# Reshaping a nanobody against uroporphyrin-III methyltransferase

The target is uroporphyrin-III methyltransferase from Alicyclobacillus.

Target sequence: MTISIKRIYTPIDKTDGFRVLVDRLWPRGISKDNARLDMWAKELAPSTELRTWFHANTNEFAQFRERYRAELLSSEEARETMHQLERMAAAGPVTLLYSSRFEPENNASVLAELIQEKTFEPPCDDV

Starting nanobody, numbered sequentially rather than by an antibody scheme: EVQLVESGGGVVQPGGSLRLSCVASRISLSVYQNAWYRQTPGNQRDWLATIYGPNYTTYADSVKGRFTVSRDNAKNTVYLQMNSLRPEDTALYYCRDTINDYWGQGTLVTVSS

Structure prediction before any mutation:
């Protein structure tokens, strides 16, 4: 199973495989034709509230990660999409695309980690 | 102007079937993605199913195995085949263009014993 992350502004490579945008907003300066997207999974993006909070609190990635994982796991739509991406990654490369300049502290890295855990139930822990 | 028009709703007995249609106008299908939702009075819209560009589909647990989403790109139409209908499936059913966030007006499905 191969899930990679990549900034959408990085040139397209044949090894990208299935290209999935995981941001809510369309990236500035890229046409849909030039992006060569196979899927735009807005349901996998952080909520507007969480994204806005993290942009003002970039030193709080651990809290961002915890809250974002909770958002994903509490959404049936998000869980079903993560299952679909997991199945696709078993058949060929999948690349999660994002626009943030921060690496590895971004939404795509958290999402890739979660999909590779193969556990998509709502969180029950208090940690 | 982009428009989404749902049709195919009606009254059906429990265990029956209906096929909903969602016709889109003035939308390029190269990255077209569509979802179905339903809503009962006083509640938020519940997600049911999504279809992505090359026929990848996802379903809510409440409809898995009973509902099937499909697309006919030549007709610019998305379908929701609903089988084994239950009274709790009674709702307004909405089609959504998930790329552009357009919604249709809804089509009413009533499942009555």
């Amino acid at each position: 199973m191969t899930i990679s992350i990549k900034r959408i502004y990085t040139p397209i490579d044949k090894t990208d495989g299935f290209r999935v945008l995981v941001d809510r907003l369309w990236p500035r300066g890229i046409s849909k034709d030039n992006a060569r997207l196979d899927m735009w999974a807005k349901e996998l993006a952080p909520s507007t509230e969480l994204r806005t909070w993290f942009h003002a609190n970039t030193n709080e990635f651990a809290q961002f990660r915890e809250r974002y994982r909770a958002e994903l796991l509490s959404s049936e739509e998000a869980r079903e999409t993560m299952h679909q991406l997991e199945r696709m990654a078993a058949a060929g490369p999948v690349t999660l695309l994002y626009s943030s300049r921060f690496e590895p502290e971004n939404n795509a890295s958290v999402l890739a980690e979660l999909i590779q855990e193969k556990t998509f139930e709502p969180p029950c822990d208090d940690v | 102007e982009v428009q989404l028009v749902e049709s195919g709703g009606g009254v059906v007995q429990p265990g029956g079937s209906l096929r909903l249609s969602c016709v889109a106008s003035r939308i390029s299908l190269s990255v077209y993605q569509n979802a179905w939702y339903r809503q009962t009075p006083g509640n938020q819209r519940d997600w049911l199913a999504t279809i992505y560009g090359p026929n990848y589909t996802t379903y809510a647990d409440s409809v898995k195995g009973r509902f099937t989403v499909s697309r006919d790109n030549a007709k610019n139409t998305v379908y929701l085949q609903m089988n084994s209908l239950r009274p709790e499936d009674t709702a307004l059913y909405y089609c959504r263009d998930t790329i552009n966030d357009y919604w249709g007006q809804g089509t009413l499905v009533t499942v009555s014993s």

All structures and binding outcomes here are computed predictions, not laboratory measurements.

## Design 1

With Y52G in CDR2, the nanobody is predicted to bind much more weakly than its parent, the best design so far. Binder Tyr52 rests against target Met39 and hydrogen-bonds to target Glu43 and Thr81. Glycine has no side chain for either job, and no reliable pose emerges, which suggests that the tyrosine is an anchor.

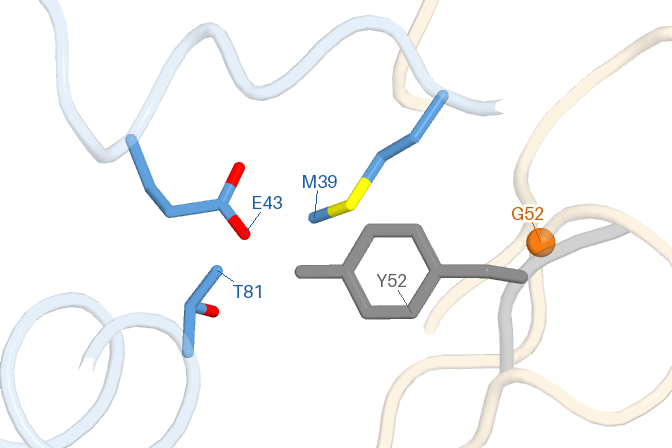
Y52G beside target Met39, Glu43 and Thr81, with the old side chain gray, the new one orange and target residues blue. The close-ups each come from a single predicted structure, whose polar contacts are dashed; the text goes by what most predictions agree on, which may be fewer bonds.

## Design 2

Y52F, Y56S, T58L and Y59D, all in CDR2, give much weaker predicted binding. The model cannot settle on a pose. Phe52 keeps the ring but lacks the hydrogen-bonding hydroxyl, while Ser56 gives up a ring that lay against target Phe18, Gln84 and Met88. Either loss could matter, as could the swaps near target Glu80.

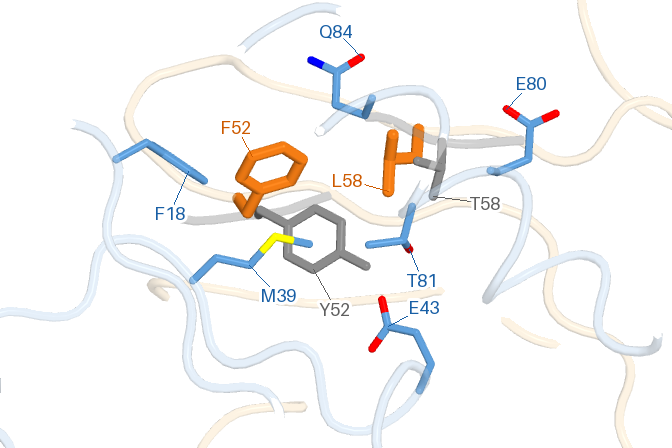
Y52F and T58L with target Phe18, Met39, Glu43, Glu80, Thr81 and Gln84.

## Design 3

Combining Y52S, P54R, Y56V and T57I is also predicted to weaken binding greatly. Its placement is uncertain. Serine has a hydroxyl but is probably too short to reach Tyr52's partners, although the other CDR2 swaps may contribute.

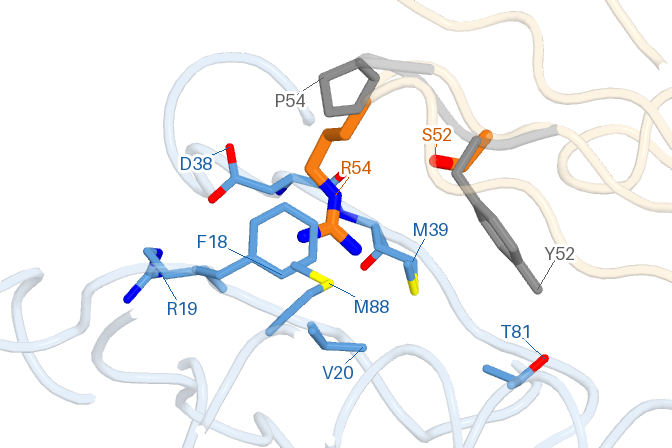
Y52S and P54R laid onto the parent's pose, near target Phe18, Asp38, Met39 and Thr81.

## Design 4

V31S, N34M, Y56V and T98E leave predicted binding about unchanged, so the parent stays. Binder Val56 reaches the same target residues as the tyrosine, and Thr58 gains contact with target Gln84. In CDR3, Glu98 keeps the backbone hydrogen bond to target Lys42 but brings negative charge near target Glu77. The CDR1 residues Ser31 and Met34 make no lasting contact. Gains and costs may be cancelling.

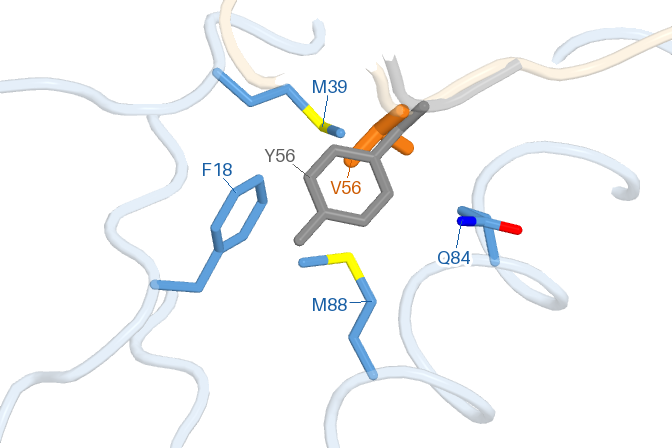
Y56V with target Phe18, Met39, Gln84 and Met88.

## Design 5

A design carrying Y52T, Y56S, T58H and D101E is predicted to bind far more weakly. No dependable pose is found. Both CDR2 tyrosines shrink to small polar residues, and the CDR3 aspartate that forms a salt bridge with target Lys42 is lengthened. Losing Tyr52 is a plausible cause, but it is not isolated here.

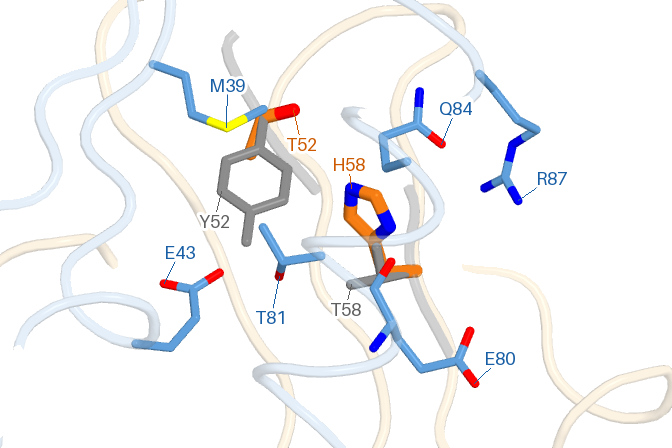
T58H and Y52T laid onto the parent's pose, near target Met39, Glu43, Glu80, Thr81 and Gln84.

## Design 6

With S28T, V31H, P54K and I99F, the nanobody is predicted to bind more tightly, and this design becomes the parent. In CDR3, Phe99 keeps isoleucine's contact with target Trp40 and its backbone bond to target Lys42, and also reaches target Lys32. A broad ring suits both a tryptophan and the hydrocarbon stem of a lysine. In CDR1, His31 settles against target Leu37, which valine only grazed.

Binder Thr28 and Lys54 make no lasting contact. Elsewhere, binder Tyr37 gains a hydrogen bond to target Glu77, while Tyr52 loses its bond to target Thr81. The added packing may explain the gain, but no single swap can be credited.

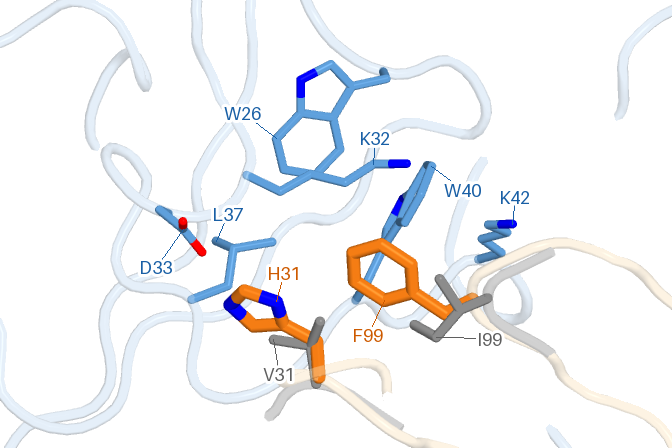
I99F and V31H with target Trp26, Lys32, Asp33, Leu37, Trp40 and Lys42.

## Design 7

Predicted binding becomes much weaker with H31G, Y56V, F99M and N100D. The model offers no trustworthy pose. Gly31 removes the side chain that met target Leu37, and flexible Met99 replaces the ring against target Lys32 and Trp40, so the newly added packing may be undone.

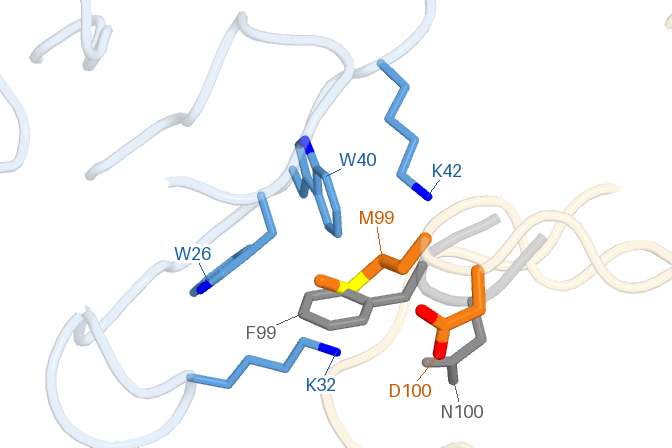
F99M and N100D laid onto the parent's pose, near target Trp26, Lys32, Trp40 and Lys42.

## Design 8

Y52D, Y59L, N100S and D101Y together are predicted to bind far more weakly. The binding position is unresolved. Asp52 replaces the ring on target Met39 with a negative charge in an acidic neighborhood, and Tyr101 cannot form the salt bridge to target Lys42. Binder residues 59 and 100 were only marginal contacts.

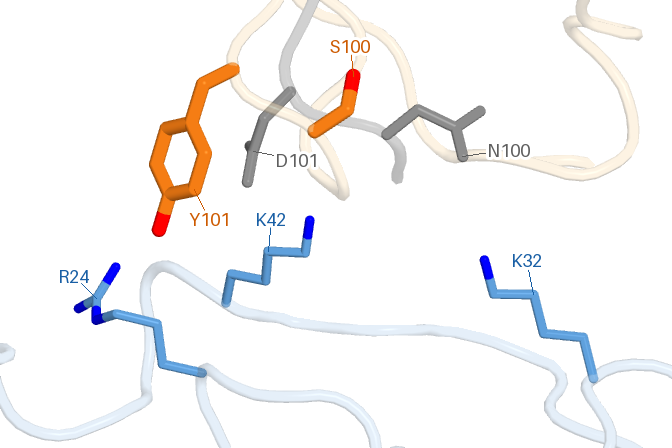
D101Y and N100S laid onto the parent's pose, near target Arg24, Lys32 and Lys42.

## Design 9

The swaps H31L, T50R, T98V and F99M also yield much weaker predicted binding. No convincing pose forms. Arg50 in CDR2 might seem to complement target Glu77, but it is much bulkier than the threonine that just brushed that residue. Crowding is possible, as is a cost from losing the binder's rings at 31 and 99.

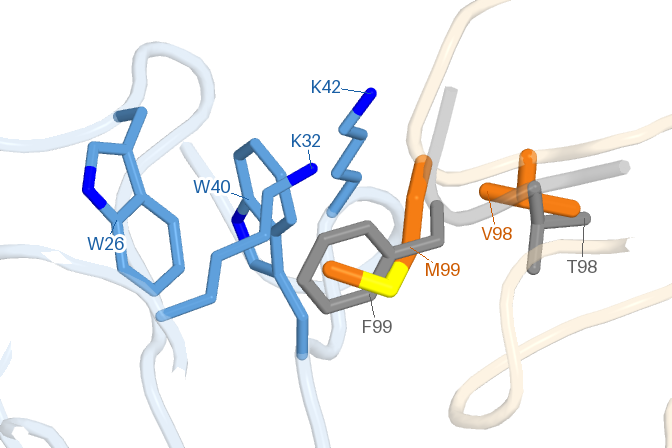
F99M and T98V with target Trp26, Lys32, Trp40 and Lys42.

## Design 10

F99A alone is predicted to make the nanobody bind much more weakly. Ala99 still touches target Trp40 and keeps the backbone bond to target Lys42, but it no longer reaches target Lys32. Binder Gln33 also stops packing against Trp40.

New contacts appear: binder Tyr32 meets target Lys32, and binder Gln33 and Tyr52 hydrogen-bond to target Glu43 and Thr81, respectively. These do not compensate, which suggests that the surface covered by Phe99 is worth more.

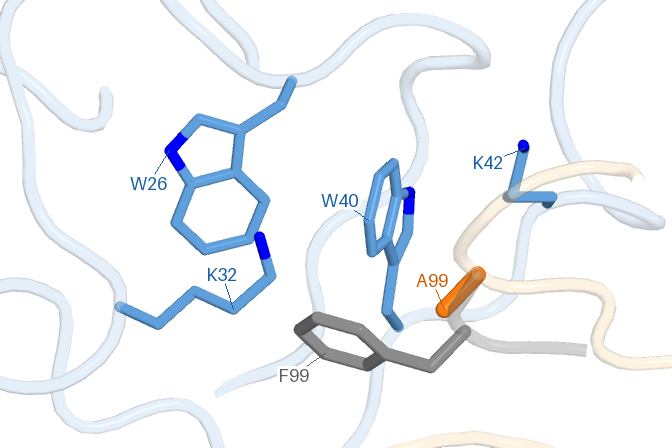
F99A with target Trp26, Lys32, Trp40 and Lys42.

## Design 11

With T50V, Y56H, T58P and F99Y, binding is predicted to be far weaker. The pose is uncertain. Proline could distort the CDR2 backbone where Thr58 meets target Glu80 and Gln84, and His56 is more polar than the tyrosine that lay on target Phe18 and Met88. The extra hydroxyl on binder residue 99 cannot be judged separately.

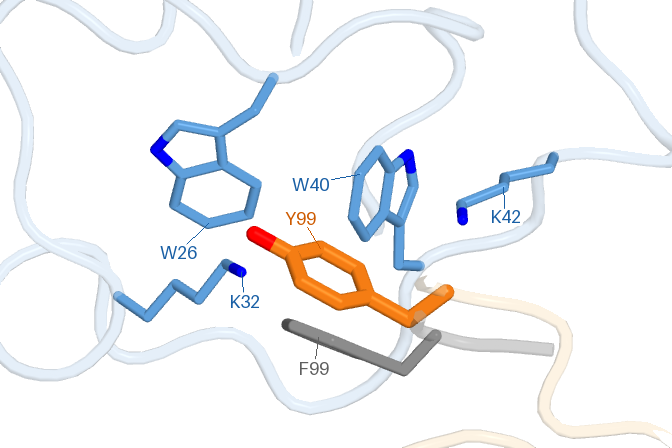
F99Y laid onto the parent's pose, near target Trp26, Lys32, Trp40 and Lys42.

## Design 12

Y52R, Y59S, F99Y and D101E produce a design expected to bind much more weakly. It cannot be placed reliably. The CDR3 swaps are chemically mild, whereas Arg52 trades the ring on target Met39 for a long, charged chain. That makes it a likely contributor, though not a proven one.

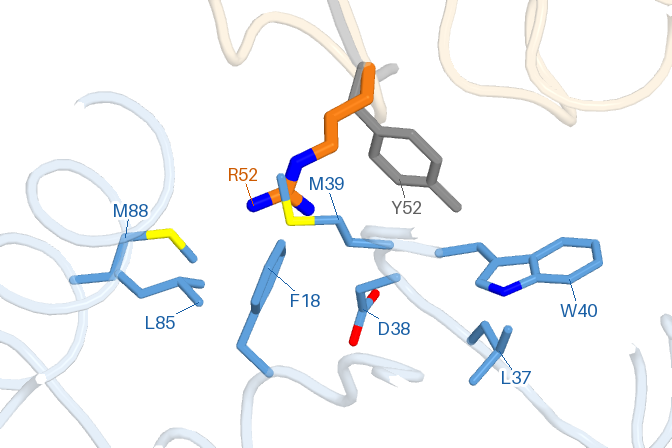
Y52R laid onto the parent's pose, near target Phe18, Leu37, Asp38, Met39 and Trp40.

## Design 13

The single CDR1 swap Q33Y is predicted to weaken binding sharply. Binder Gln33 lies against target Trp40 and hydrogen-bonds to its backbone. With tyrosine, no clear pose remains. A rigid ring probably cannot fit the space and reproduce the bond made by glutamine's slender amide.

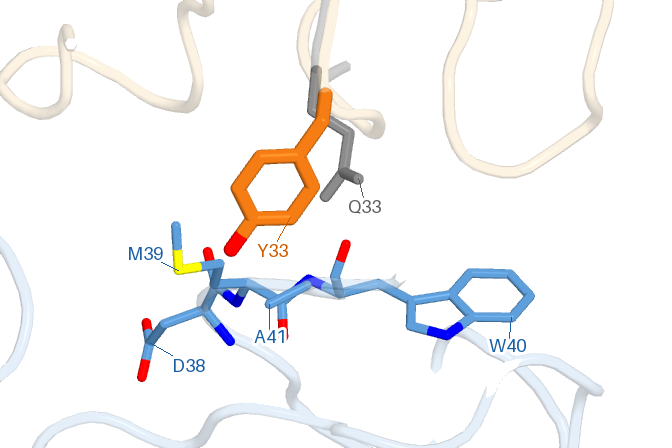
Q33Y laid onto the parent's pose, near target Asp38, Met39, Trp40 and Ala41.

## Design 14

Y56V on its own is predicted to bind more tightly and is carried forward. In the parent, Tyr56 contacts target Phe18 and Met88. Valine keeps both and adds target Gln84, although binder Tyr37 loses its hydrogen bond to target Glu77. A compact, branched side chain seems to sit better on this largely hydrophobic patch.

The same swap appeared in designs 3, 4 and 7, where its companions or a different parent may have hidden the benefit.

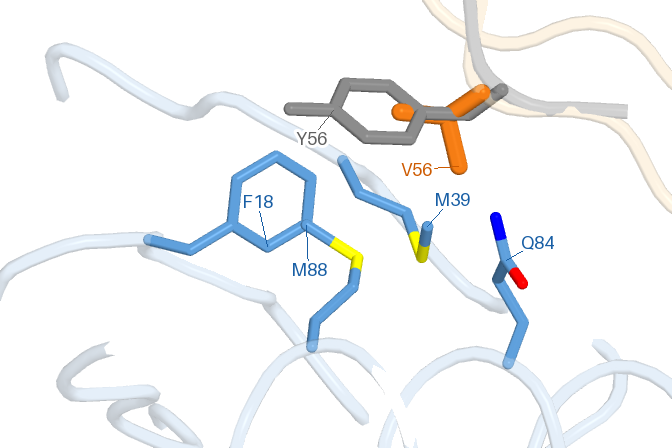
Y56V with target Phe18, Met39, Gln84 and Met88.

## Design 15

H31G, N34M, Y52G and N100Y lead to far weaker predicted binding. No pose is well supported. In this parent, binder His31 lies against target Lys32 and hydrogen-bonds to its backbone, while Tyr52 engages target Met39 and Glu43. The glycines remove both side chains, and Y52G alone was already very costly in design 1.

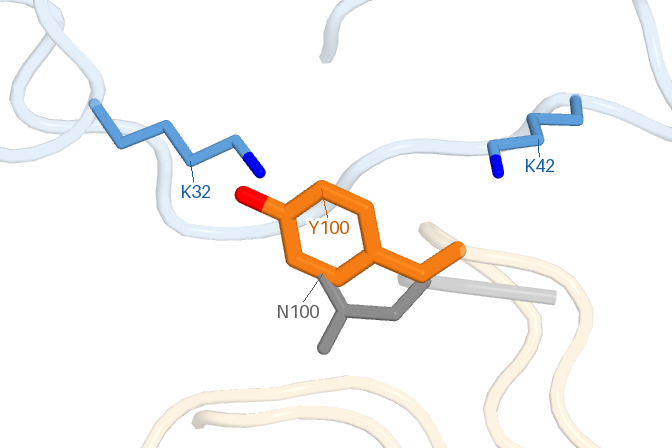
N100Y laid onto the parent's pose, near target Lys32 and Lys42.

## Design 16

The nanobody with Y52T, T58I, T98M and D101R is predicted to bind much more weakly. It adopts a different pose. Binder Thr52 only skims target Phe18 and Asp38, and Met98 loses the backbone bond to target Lys42. Binder Ile58 lies on target Gln84 and Met88, while Arg101 forms a salt bridge with target Glu43 instead of Lys42. These new contacts apparently cannot replace the original arrangement.

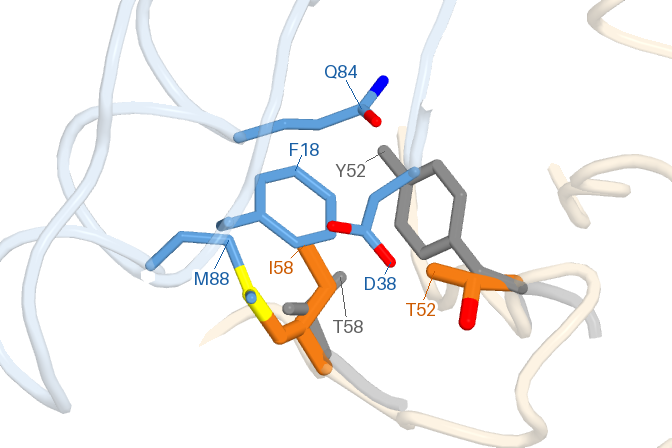
T58I and Y52T with the parent laid onto the new pose, near target Phe18, Asp38, Gln84 and Met88.

## Design 17

Q33F gives a large predicted loss of binding. The model again finds no reliable placement. Phenylalanine's side chain cannot hydrogen-bond to the backbone of target Trp40. Together with Q33Y, this suggests that the site needs a slim polar group more than an aromatic partner for the tryptophan.

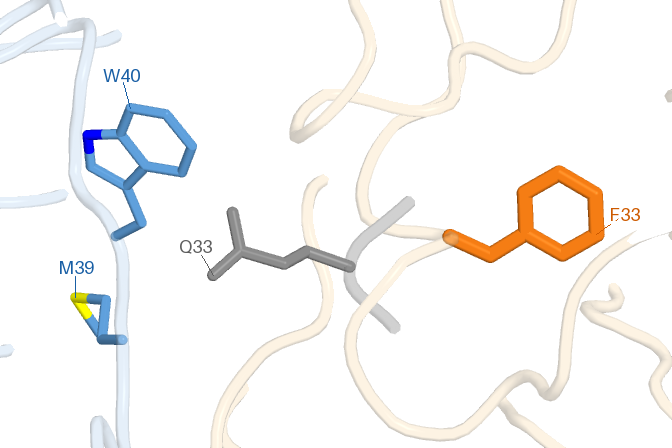
Q33F laid onto the parent's pose, near target Met39 and Trp40.

## Design 18

With S30G, Y32R, G53I and N55G, the nanobody is predicted to bind more tightly, and the swaps are kept. In CDR2, Gly53 made no lasting contact, whereas Ile53 lies along target loop residues Leu37, Asp38 and Met39. Its hydrocarbon side chain suits the leucine and methionine. Binder Lys54 now meets target Asp38, and Tyr52 regains its hydrogen bond to target Thr81.

Binder Gly30, Arg32 and Gly55 stay out of steady contact. Ile53 is the most visible explanation, but the others could help by reshaping the loops.

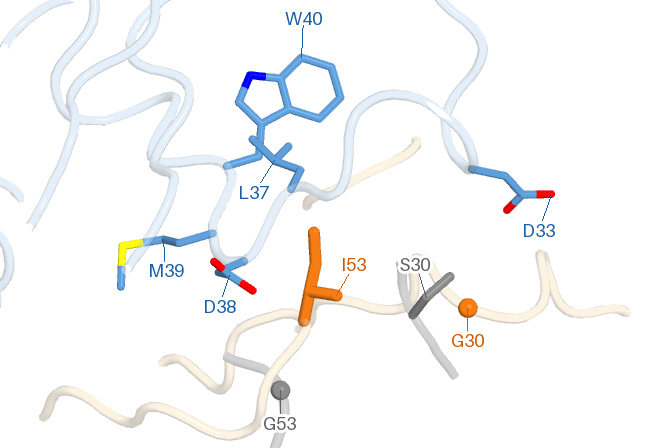
G53I and S30G with target Asp33, Leu37, Asp38, Met39 and Trp40.

## The resulting nanobody

Design 18 is the best overall and is predicted to bind far more tightly than the starting nanobody, with a confidently modelled interface. It carries S28T, S30G, V31H, Y32R, G53I, P54K, N55G, Y56V and I99F.

Final sequence: EVQLVESGGGVVQPGGSLRLSCVASRITLGHRQNAWYRQTPGNQRDWLATIYIKGVTTYADSVKGRFTVSRDNAKNTVYLQMNSLRPEDTALYYCRDTFNDYWGQGTLVTVSS

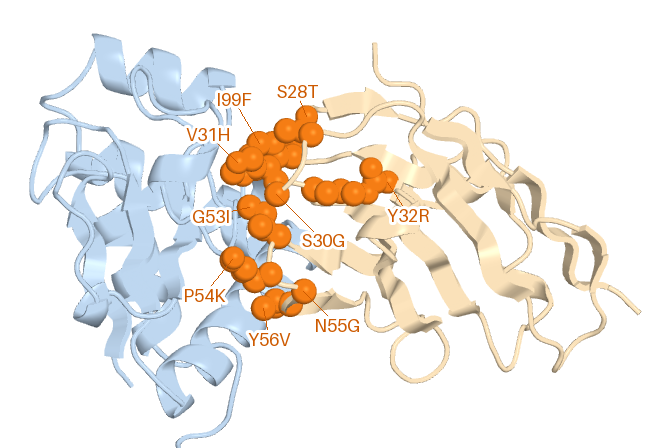
The whole final complex, with the target pale blue, the binder pale orange and side chains that differ from the start as orange spheres.

## What this target wants

The predictions favor a binder that covers the target loop from Leu37 to Trp40 and grips the helices beside it. Single swaps give the firmest guidance. Keep Tyr52 for its ring on target Met39 and its hydrogen bonds to Glu43 and Thr81, and keep Gln33 for its bond to the target's Trp40 backbone. Position 99 favors a large hydrophobic side chain, with phenylalanine finally contacting target Trp26, Lys32 and Trp40. Position 56 favors compact valine against target Phe18, Gln84 and Met88.

Grouped swaps give more tentative support to hydrophobic Ile53 along the target loop and to His31, which ends up against target Lys32 and hydrogen-bonded to Asp33. Every improved design also retains the binder's Thr98 backbone bond and Asp101 salt bridge to target Lys42. On the target's acidic helix, framework Trp47 lies against Glu76, Glu77 and Glu80, and framework Lys64 pairs with Glu80, though neither was varied.

The predictions argue against replacing Tyr52, putting an aromatic ring at 33 or shrinking 99 to alanine. They favor adding close packing around these anchors while leaving the anchors intact.